# Design review: a minibinder against UPF0225 protein Isova_0155

Target, from Actinomycetes: MDDSDRCPCLSGETYGACCGPLHRGARTAATAEALMRSRYSAFAVGDARYLLATWHPSTRPSSLELDPDQVWRRLDVLATRAGGPFDDAGEVEFAASFRDASTGERGRLHEVSRFVRDGGTWFYVDGDVGP

Starting binder, 71 residues: QIDYRKYFSEKELKRLERKARRYLENPEEPGSEEDAKEVMEALKKFYGAAFRSMFRKFKEKIIEEFLLALQ

Predicted starting complex, target first:
């Protein structure tokens, strides 16, 4: 993913102006929503390292392999609760559309994701994944 | 590493453990695929969106990790 490409999170920014610096470790997310968007972009580009690094240690899987046939197509941030620059916890509700490149099947994920700021850094904890 | 005792009763963990072991040890046995699905649904909340990105093709590894965490 080049810095001049459109950011996968659909913010309207380029990758280099949006999620790229976060993926490279040049900055950390200032809010729970910013972290959620950067993790969506990491799923879209296949950056498992970034996903593991931003997972809270209490819930972090020991390994993560991403299906290259899982193609993320759209992200809609539906709501946030707390998660601002001065909060230590937050929730982000989102929906994301995807397609399986091997079968052509389509689907939509809905999640209410929970985040905490630990030692000044936002981490993904877990979420309610539903219909 | 996830502390599954915070999220499941001892009875549920034993049930999930039995299903996980059958899937890994006897994948061709009738019911083993349903066992794997049941374990994966119970673990879904810990993976969020990753559930969609890894569970269809990598569920064996996830289930192995779950069993190791119970030891």

The target site comprised an aromatic patch (Tyr40, Phe43, Trp72, Phe94, Phe98), a loop from Ser58 to Pro68 carrying serines and acidic residues, and a strand around Gly127. The binder initially set helix 3 against the patch, helix 4 along the loop, and the end of helix 2 beside the strand. All structures and changes in binding described here were computed, not measured. Each variant was made from, and compared with, the baseline, meaning the best design at that point.

## The target loop and its flanks

The predicted verdict on Phe58→Gln/Lys61→Asn was greatly improved binding. In binder helix 4, Phe58 had rested against target Glu65 and Asp67, whereas Gln58 hydrogen-bonded to target Ser63 and the loop backbone. Asn61 gave up lysine's salt bridge to target Glu65. An amide may suit this exposed backbone better than a ring, although the replacements were not tested separately. Both entered the baseline.

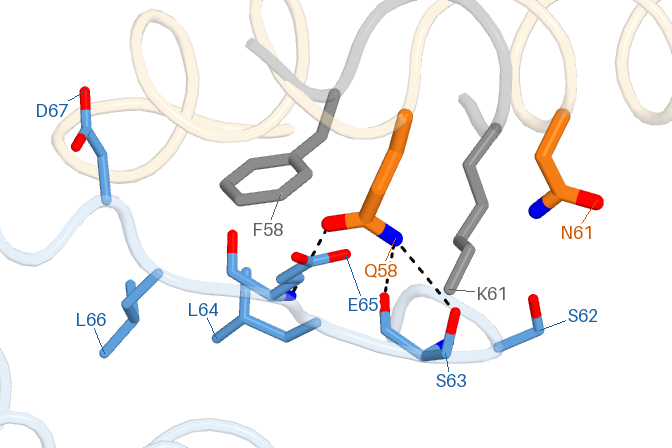
Phe58→Gln/Lys61→Asn beside target Ser62 to Asp67, with old side chains gray, new ones orange and target residues blue. Dashes in these pictures mark polar contacts in a single prediction; a bond that most other predictions lack is treated as absent in the text.

Consider Ile2→Ala/Arg52→Pro/Lys57→Tyr, which was predicted to bind far worse. In the baseline, Ile2 had touched target Thr59, Arg52 had formed salt bridges with target Asp67, Asp100 and Glu105, and Lys57 had lain against the loop. The variant could not be placed reliably. Proline removed a charge and may have distorted helix 3, but its share of the loss was unknown.

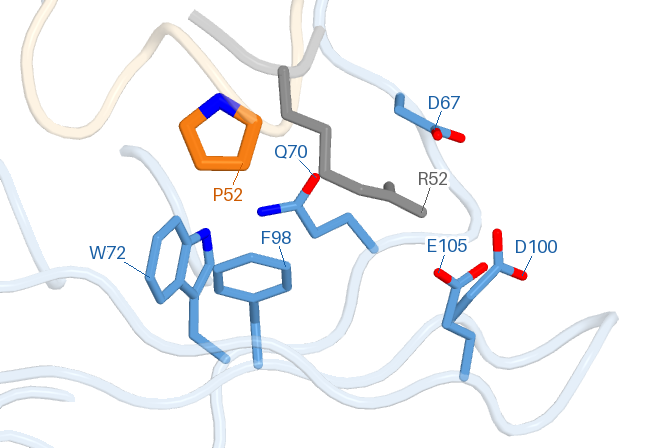
Arg52→Pro near target Asp67, Gln70, Phe98, Asp100 and Glu105.

Arg52→Asn/Gln58→Trp probably impaired binding severely, according to the prediction. No trustworthy bound arrangement emerged. Short, neutral asparagine could not reproduce arginine's salt bridges, and bulky tryptophan seemed unlikely to preserve glutamine's hydrogen bonds to the target loop.

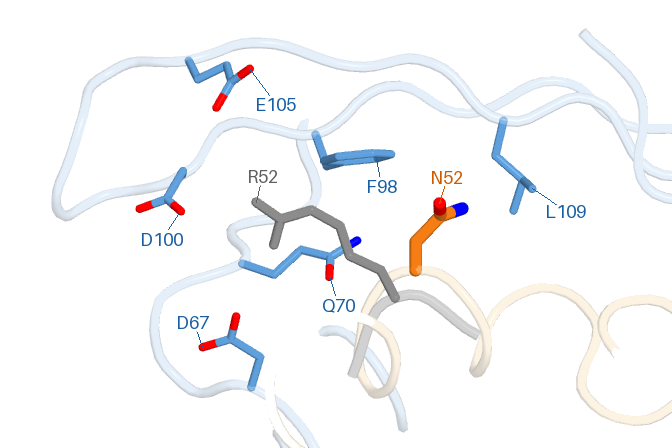
Arg52→Asn among target Asp67, Gln70, Phe98, Asp100 and Glu105.

Relative to the baseline, Lys45→Tyr/Tyr47→Leu/Met54→Ser was expected to bind far worse. Lys45 had made a backbone hydrogen bond with target Gly127, Tyr47 had only grazed the site, and Met54 had leaned on target Pro61 and Leu64. Serine may have sacrificed that nonpolar contact, but the variant's placement was too uncertain to tell.

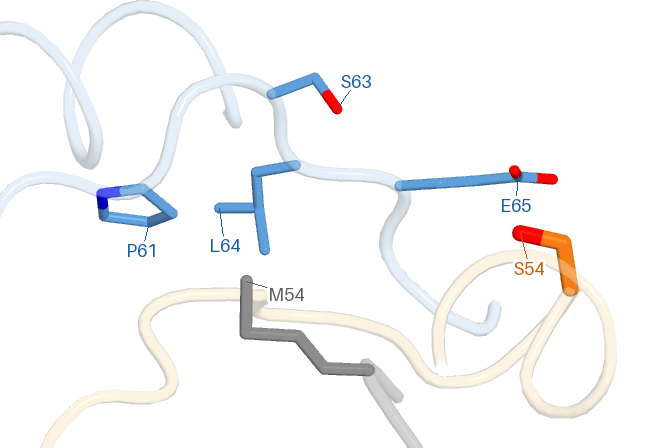
Met54→Ser, laid onto the baseline's pose, near target Pro61 and Leu64.

## The aromatic patch and adjoining positions

For Lys45→Arg/Ala49→Met/Lys57→Arg, the computed verdict was improved binding. In helix 3, Ala49 had touched target Phe43 and Trp72, and Met49 also reached Tyr40 and Phe94. Binder Arg45 kept its backbone bond and added a salt bridge to target Asp126, despite lying near the like charge of target Arg114. Binder Arg57 held no stable contact, and Arg52 lost its bridges to target Asp67 and Asp100. Fuller aromatic packing and the new charge pair plausibly outweighed those losses. All three replacements were carried forward.

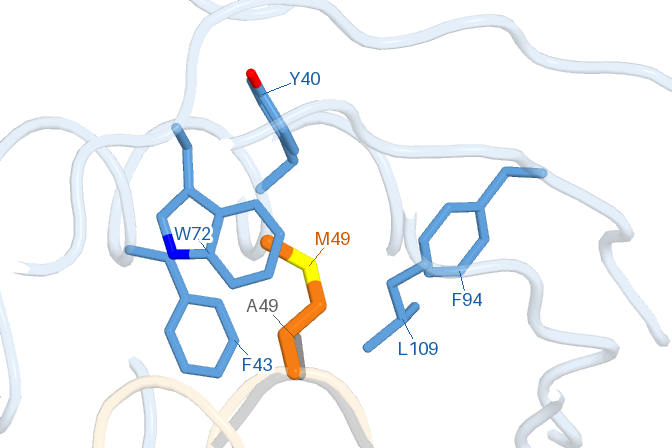
Ala49→Met among target Tyr40, Phe43, Trp72, Phe94 and Leu109.

Next came Lys44→Asp/Ser53→Glu/Phe55→Met, which sharply worsened predicted binding. Lys44 had rested on target Val129, Ser53 had hydrogen-bonded to target Trp72 and the Asp67 backbone, and Phe55 had covered target Glu65 to Asp67. The added acids may have been repelled by this acidic surface, though there was no dependable complex to inspect.

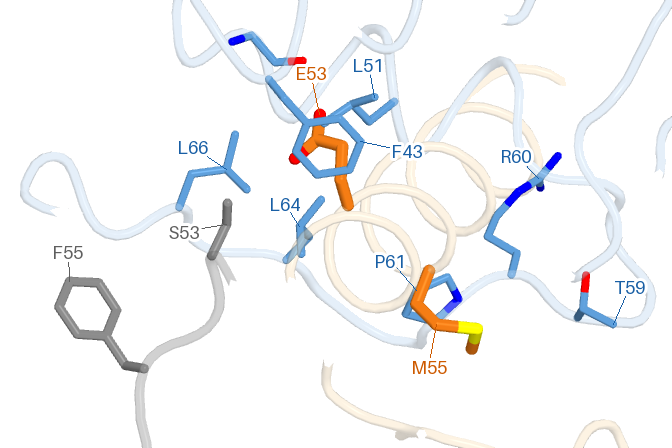
Ser53→Glu/Phe55→Met, laid onto the baseline's pose, with target Phe43, Asp47, Leu64 and Leu66.

Tyr7→Met/Arg52→Trp/Ser53→Gly was predicted to impair binding greatly. Position 7 stayed peripheral. Trp52 kept arginine's contact with target Phe98 but not those with Gln70 and Trp72, while Gly53 lost serine's hydrogen bonds. Binder Phe55 also lost its hold on the loop, and new salt bridges from binder Arg56 apparently did not compensate. Glycine may additionally have loosened helix 3.

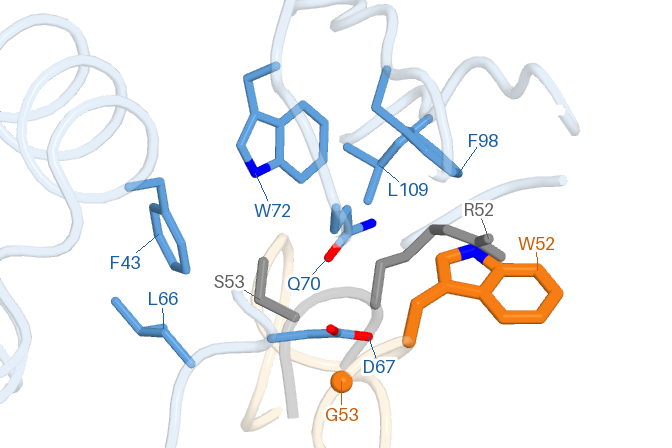
Ser53→Gly/Arg52→Trp near target Phe43, Asp67, Gln70, Trp72 and Phe98.

Against the baseline, Met49→Phe/Phe55→Asn/Gln58→Glu had far weaker modelled binding. Phe49 retained methionine's aromatic partners and added target Ala96 and Leu109. However, Asn55 exchanged the ring's loop packing for a backbone hydrogen bond, and Glu58 put a negative charge beside target Glu65. Those costs may have outweighed the broader contact at position 49.

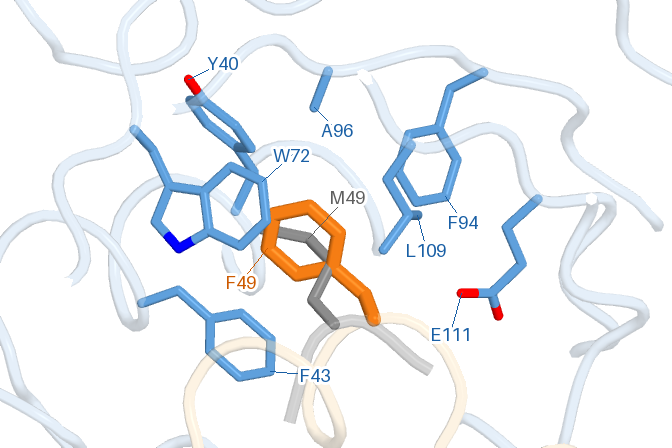
Met49→Phe among target Tyr40, Phe43, Trp72, Phe94, Ala96 and Leu109.

The prediction for Gly48→Lys/Ser53→Ala/Gln58→Thr was much reduced binding. The complex was too uncertain to interpret. Lysine may have crowded the turn before helix 3, where Gly48 had skimmed target Tyr124. Alanine removed the hydroxyl available to target Trp72, and threonine offered less reach toward the loop backbone.

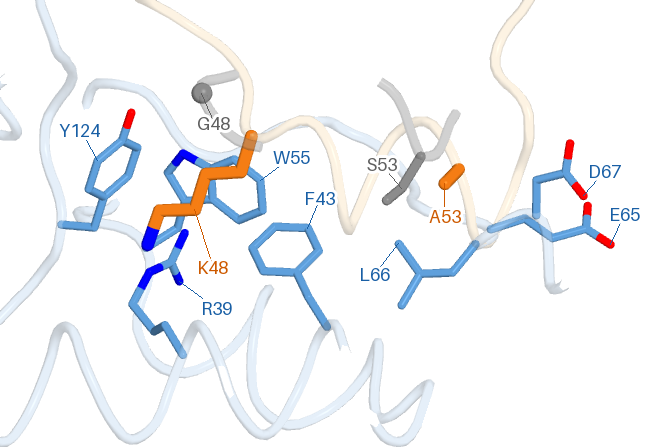
Gly48→Lys/Ser53→Ala, laid onto the baseline's pose, with target Phe43, Trp55, Asp67 and Tyr124.

Take Met49→Ser/Arg52→Tyr/Phe55→Pro, which was expected to worsen binding. Ser49 hydrogen-bonded to target Glu111 but lost Tyr40, Trp72 and Phe94. Binder Tyr52 lay against target Leu109 and Val129 instead of Trp72 and Phe98, and binder Pro55 retained only target Glu65. Thinner coverage of both patch and loop was a likely cause.

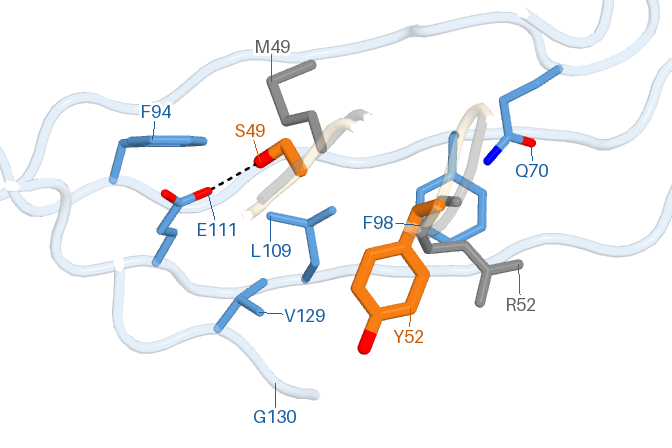
Met49→Ser/Arg52→Tyr near target Gln70, Phe94, Leu109, Glu111 and Val129.

Tyr7→Gln/Phe55→Asn probably weakened binding greatly, as modelled. Tyr7 had been marginal, and Gln7 made no lasting contact. Asn55 merely brushed the loop that phenylalanine had covered, while binder Phe46 and Met54 lost their packing against target Thr59 and Leu64, respectively. This suggested that the ring at 55 mattered, although an effect of position 7 on the binder's fold remained possible.

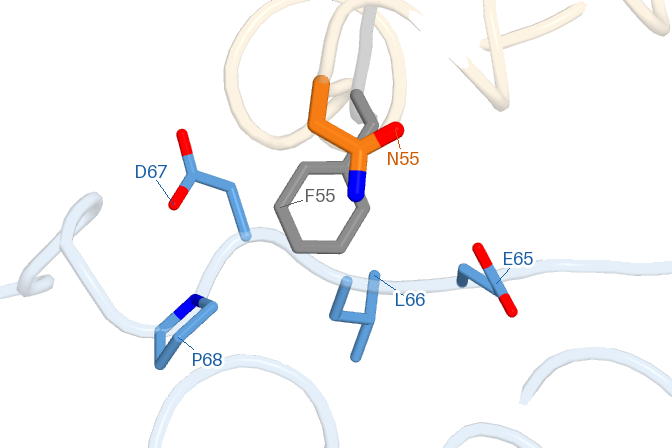
Phe55→Asn beside target Glu65, Leu66, Asp67 and Pro68.

Compared with the baseline, Ala50→Phe/Arg52→Trp/Ser53→Trp was predicted to bind far worse. Phe50 reached beyond target Phe43 to Leu51, Trp55 and Leu66. Yet binder Trp52 made only glancing contact, and Trp53 touched target Phe98 without serine's hydrogen bonds. Three large rings may have shifted helix 3, consistent with binder Phe55 losing target Glu65 and Leu66.

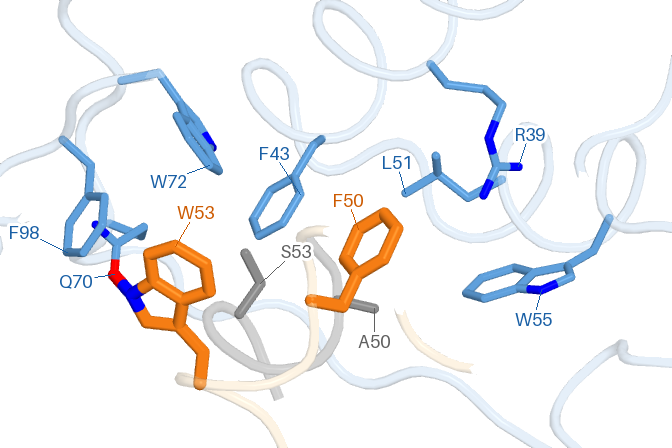
Ser53→Trp/Ala50→Phe among target Phe43, Leu51, Trp55, Trp72 and Phe98.

## From target Ser63 to the aromatic patch

The computed verdict on Asn61→Lys was improved binding. Asn61 had no persistent partner, whereas the longer lysine hydrogen-bonded to target Ser63, and its charge may also have suited the acidic loop. This restored the starting residue and became the baseline. It also suggested that Gln58 had driven the first gain, although the surrounding sequence had since changed.

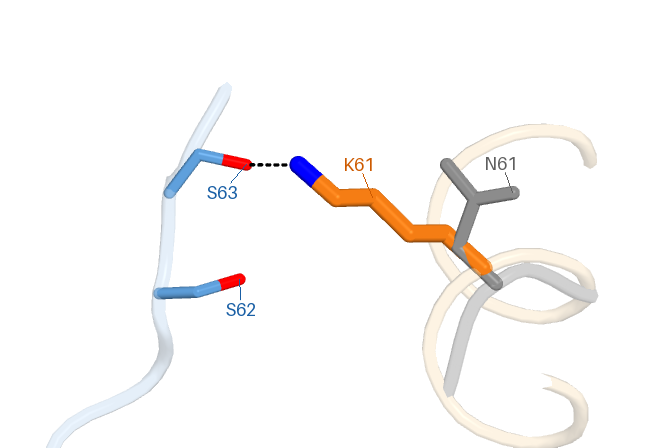
Asn61→Lys beside target Ser62 and Ser63.

Consider Phe55→Tyr, which left predicted binding about the same. Tyrosine still lay against target Glu65 and Asp67, though no longer Leu66. Either ring seemed adequate, and the baseline kept phenylalanine.

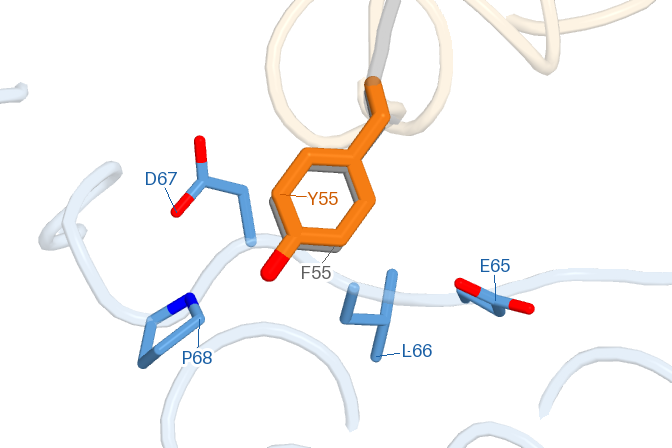
Phe55→Tyr beside target Glu65, Leu66, Asp67 and Pro68.

Arg52→His probably made little difference to binding, by the prediction. Histidine gave up arginine's packing against target Trp72 and Phe98, stayed against Gln70, and hydrogen-bonded to Asp67 instead of Gln70. Binder Met54 also regained target Leu64. The exchanges apparently balanced, and arginine was retained.

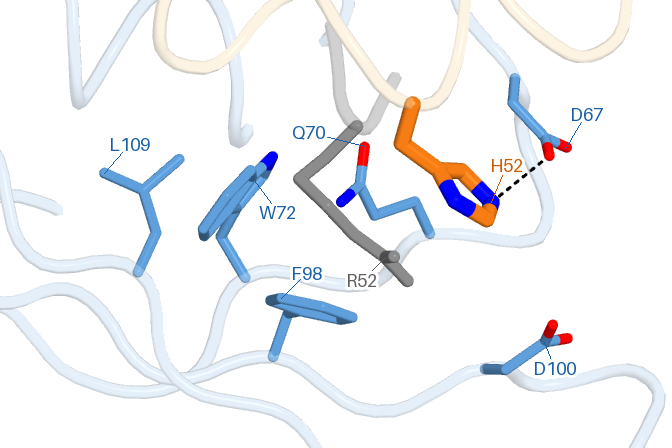
Arg52→His near target Asp67, Gln70, Trp72 and Phe98.

Relative to the baseline, Met49→Tyr/Lys61→Gln was expected to bind far worse. Tyr49 kept the aromatic contacts and added hydrogen bonds with target Tyr40 and Glu111, while Gln61 still bonded to target Ser63. The contacts did not explain the loss. Strain from a rigid ring and removal of lysine's charge were both possibilities.

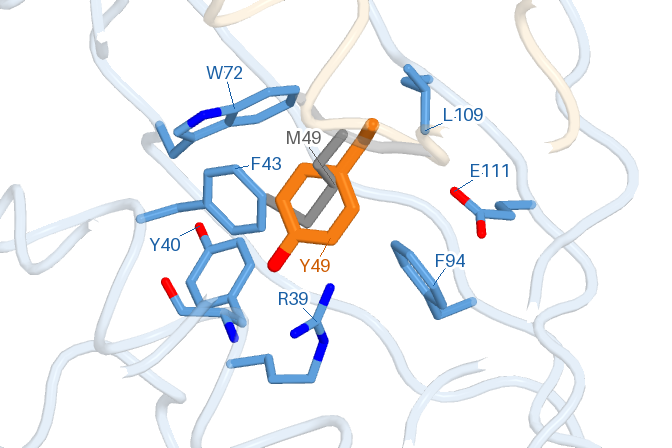
Met49→Tyr among target Tyr40, Phe43, Trp72, Phe94 and Glu111.

## The whole interface

The best design was the Asn61→Lys variant. It differed from the start by Lys45→Arg/Ala49→Met/Lys57→Arg/Phe58→Gln and was predicted to bind far better, with a confidently modelled interface.

Final binder: QIDYRKYFSEKELKRLERKARRYLENPEEPGSEEDAKEVMEALKRFYGMAFRSMFRRQKEKIIEEFLLALQ

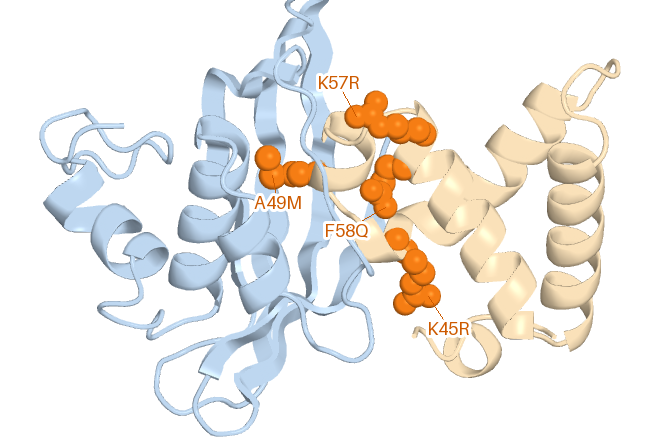
The final complex, with the target pale blue, the binder pale orange and side chains that differ from the start as orange spheres.

At the aromatic patch, the predictions favored flexible, nonpolar methionine at binder position 49, with small Ala50 and hydrogen-bonding Ser53 nearby. Position 52 accepted arginine or histidine. Along the target loop, they favored phenylalanine or tyrosine at 55, glutamine at 58 and lysine at 61, with binder Arg57 pairing with target Glu65 in the final model. At the strand, binder Arg45 combined a backbone hydrogen bond with a salt bridge to target Asp126.

The predictions disfavored variants that added acids near the loop, removed the ring at 55, enlarged Gly48, or put proline, glycine or bulky aromatics into helix 3. Only positions 52, 55 and 61 were changed alone, so the other preferences, and all of these cautions, were inferred from combined replacements.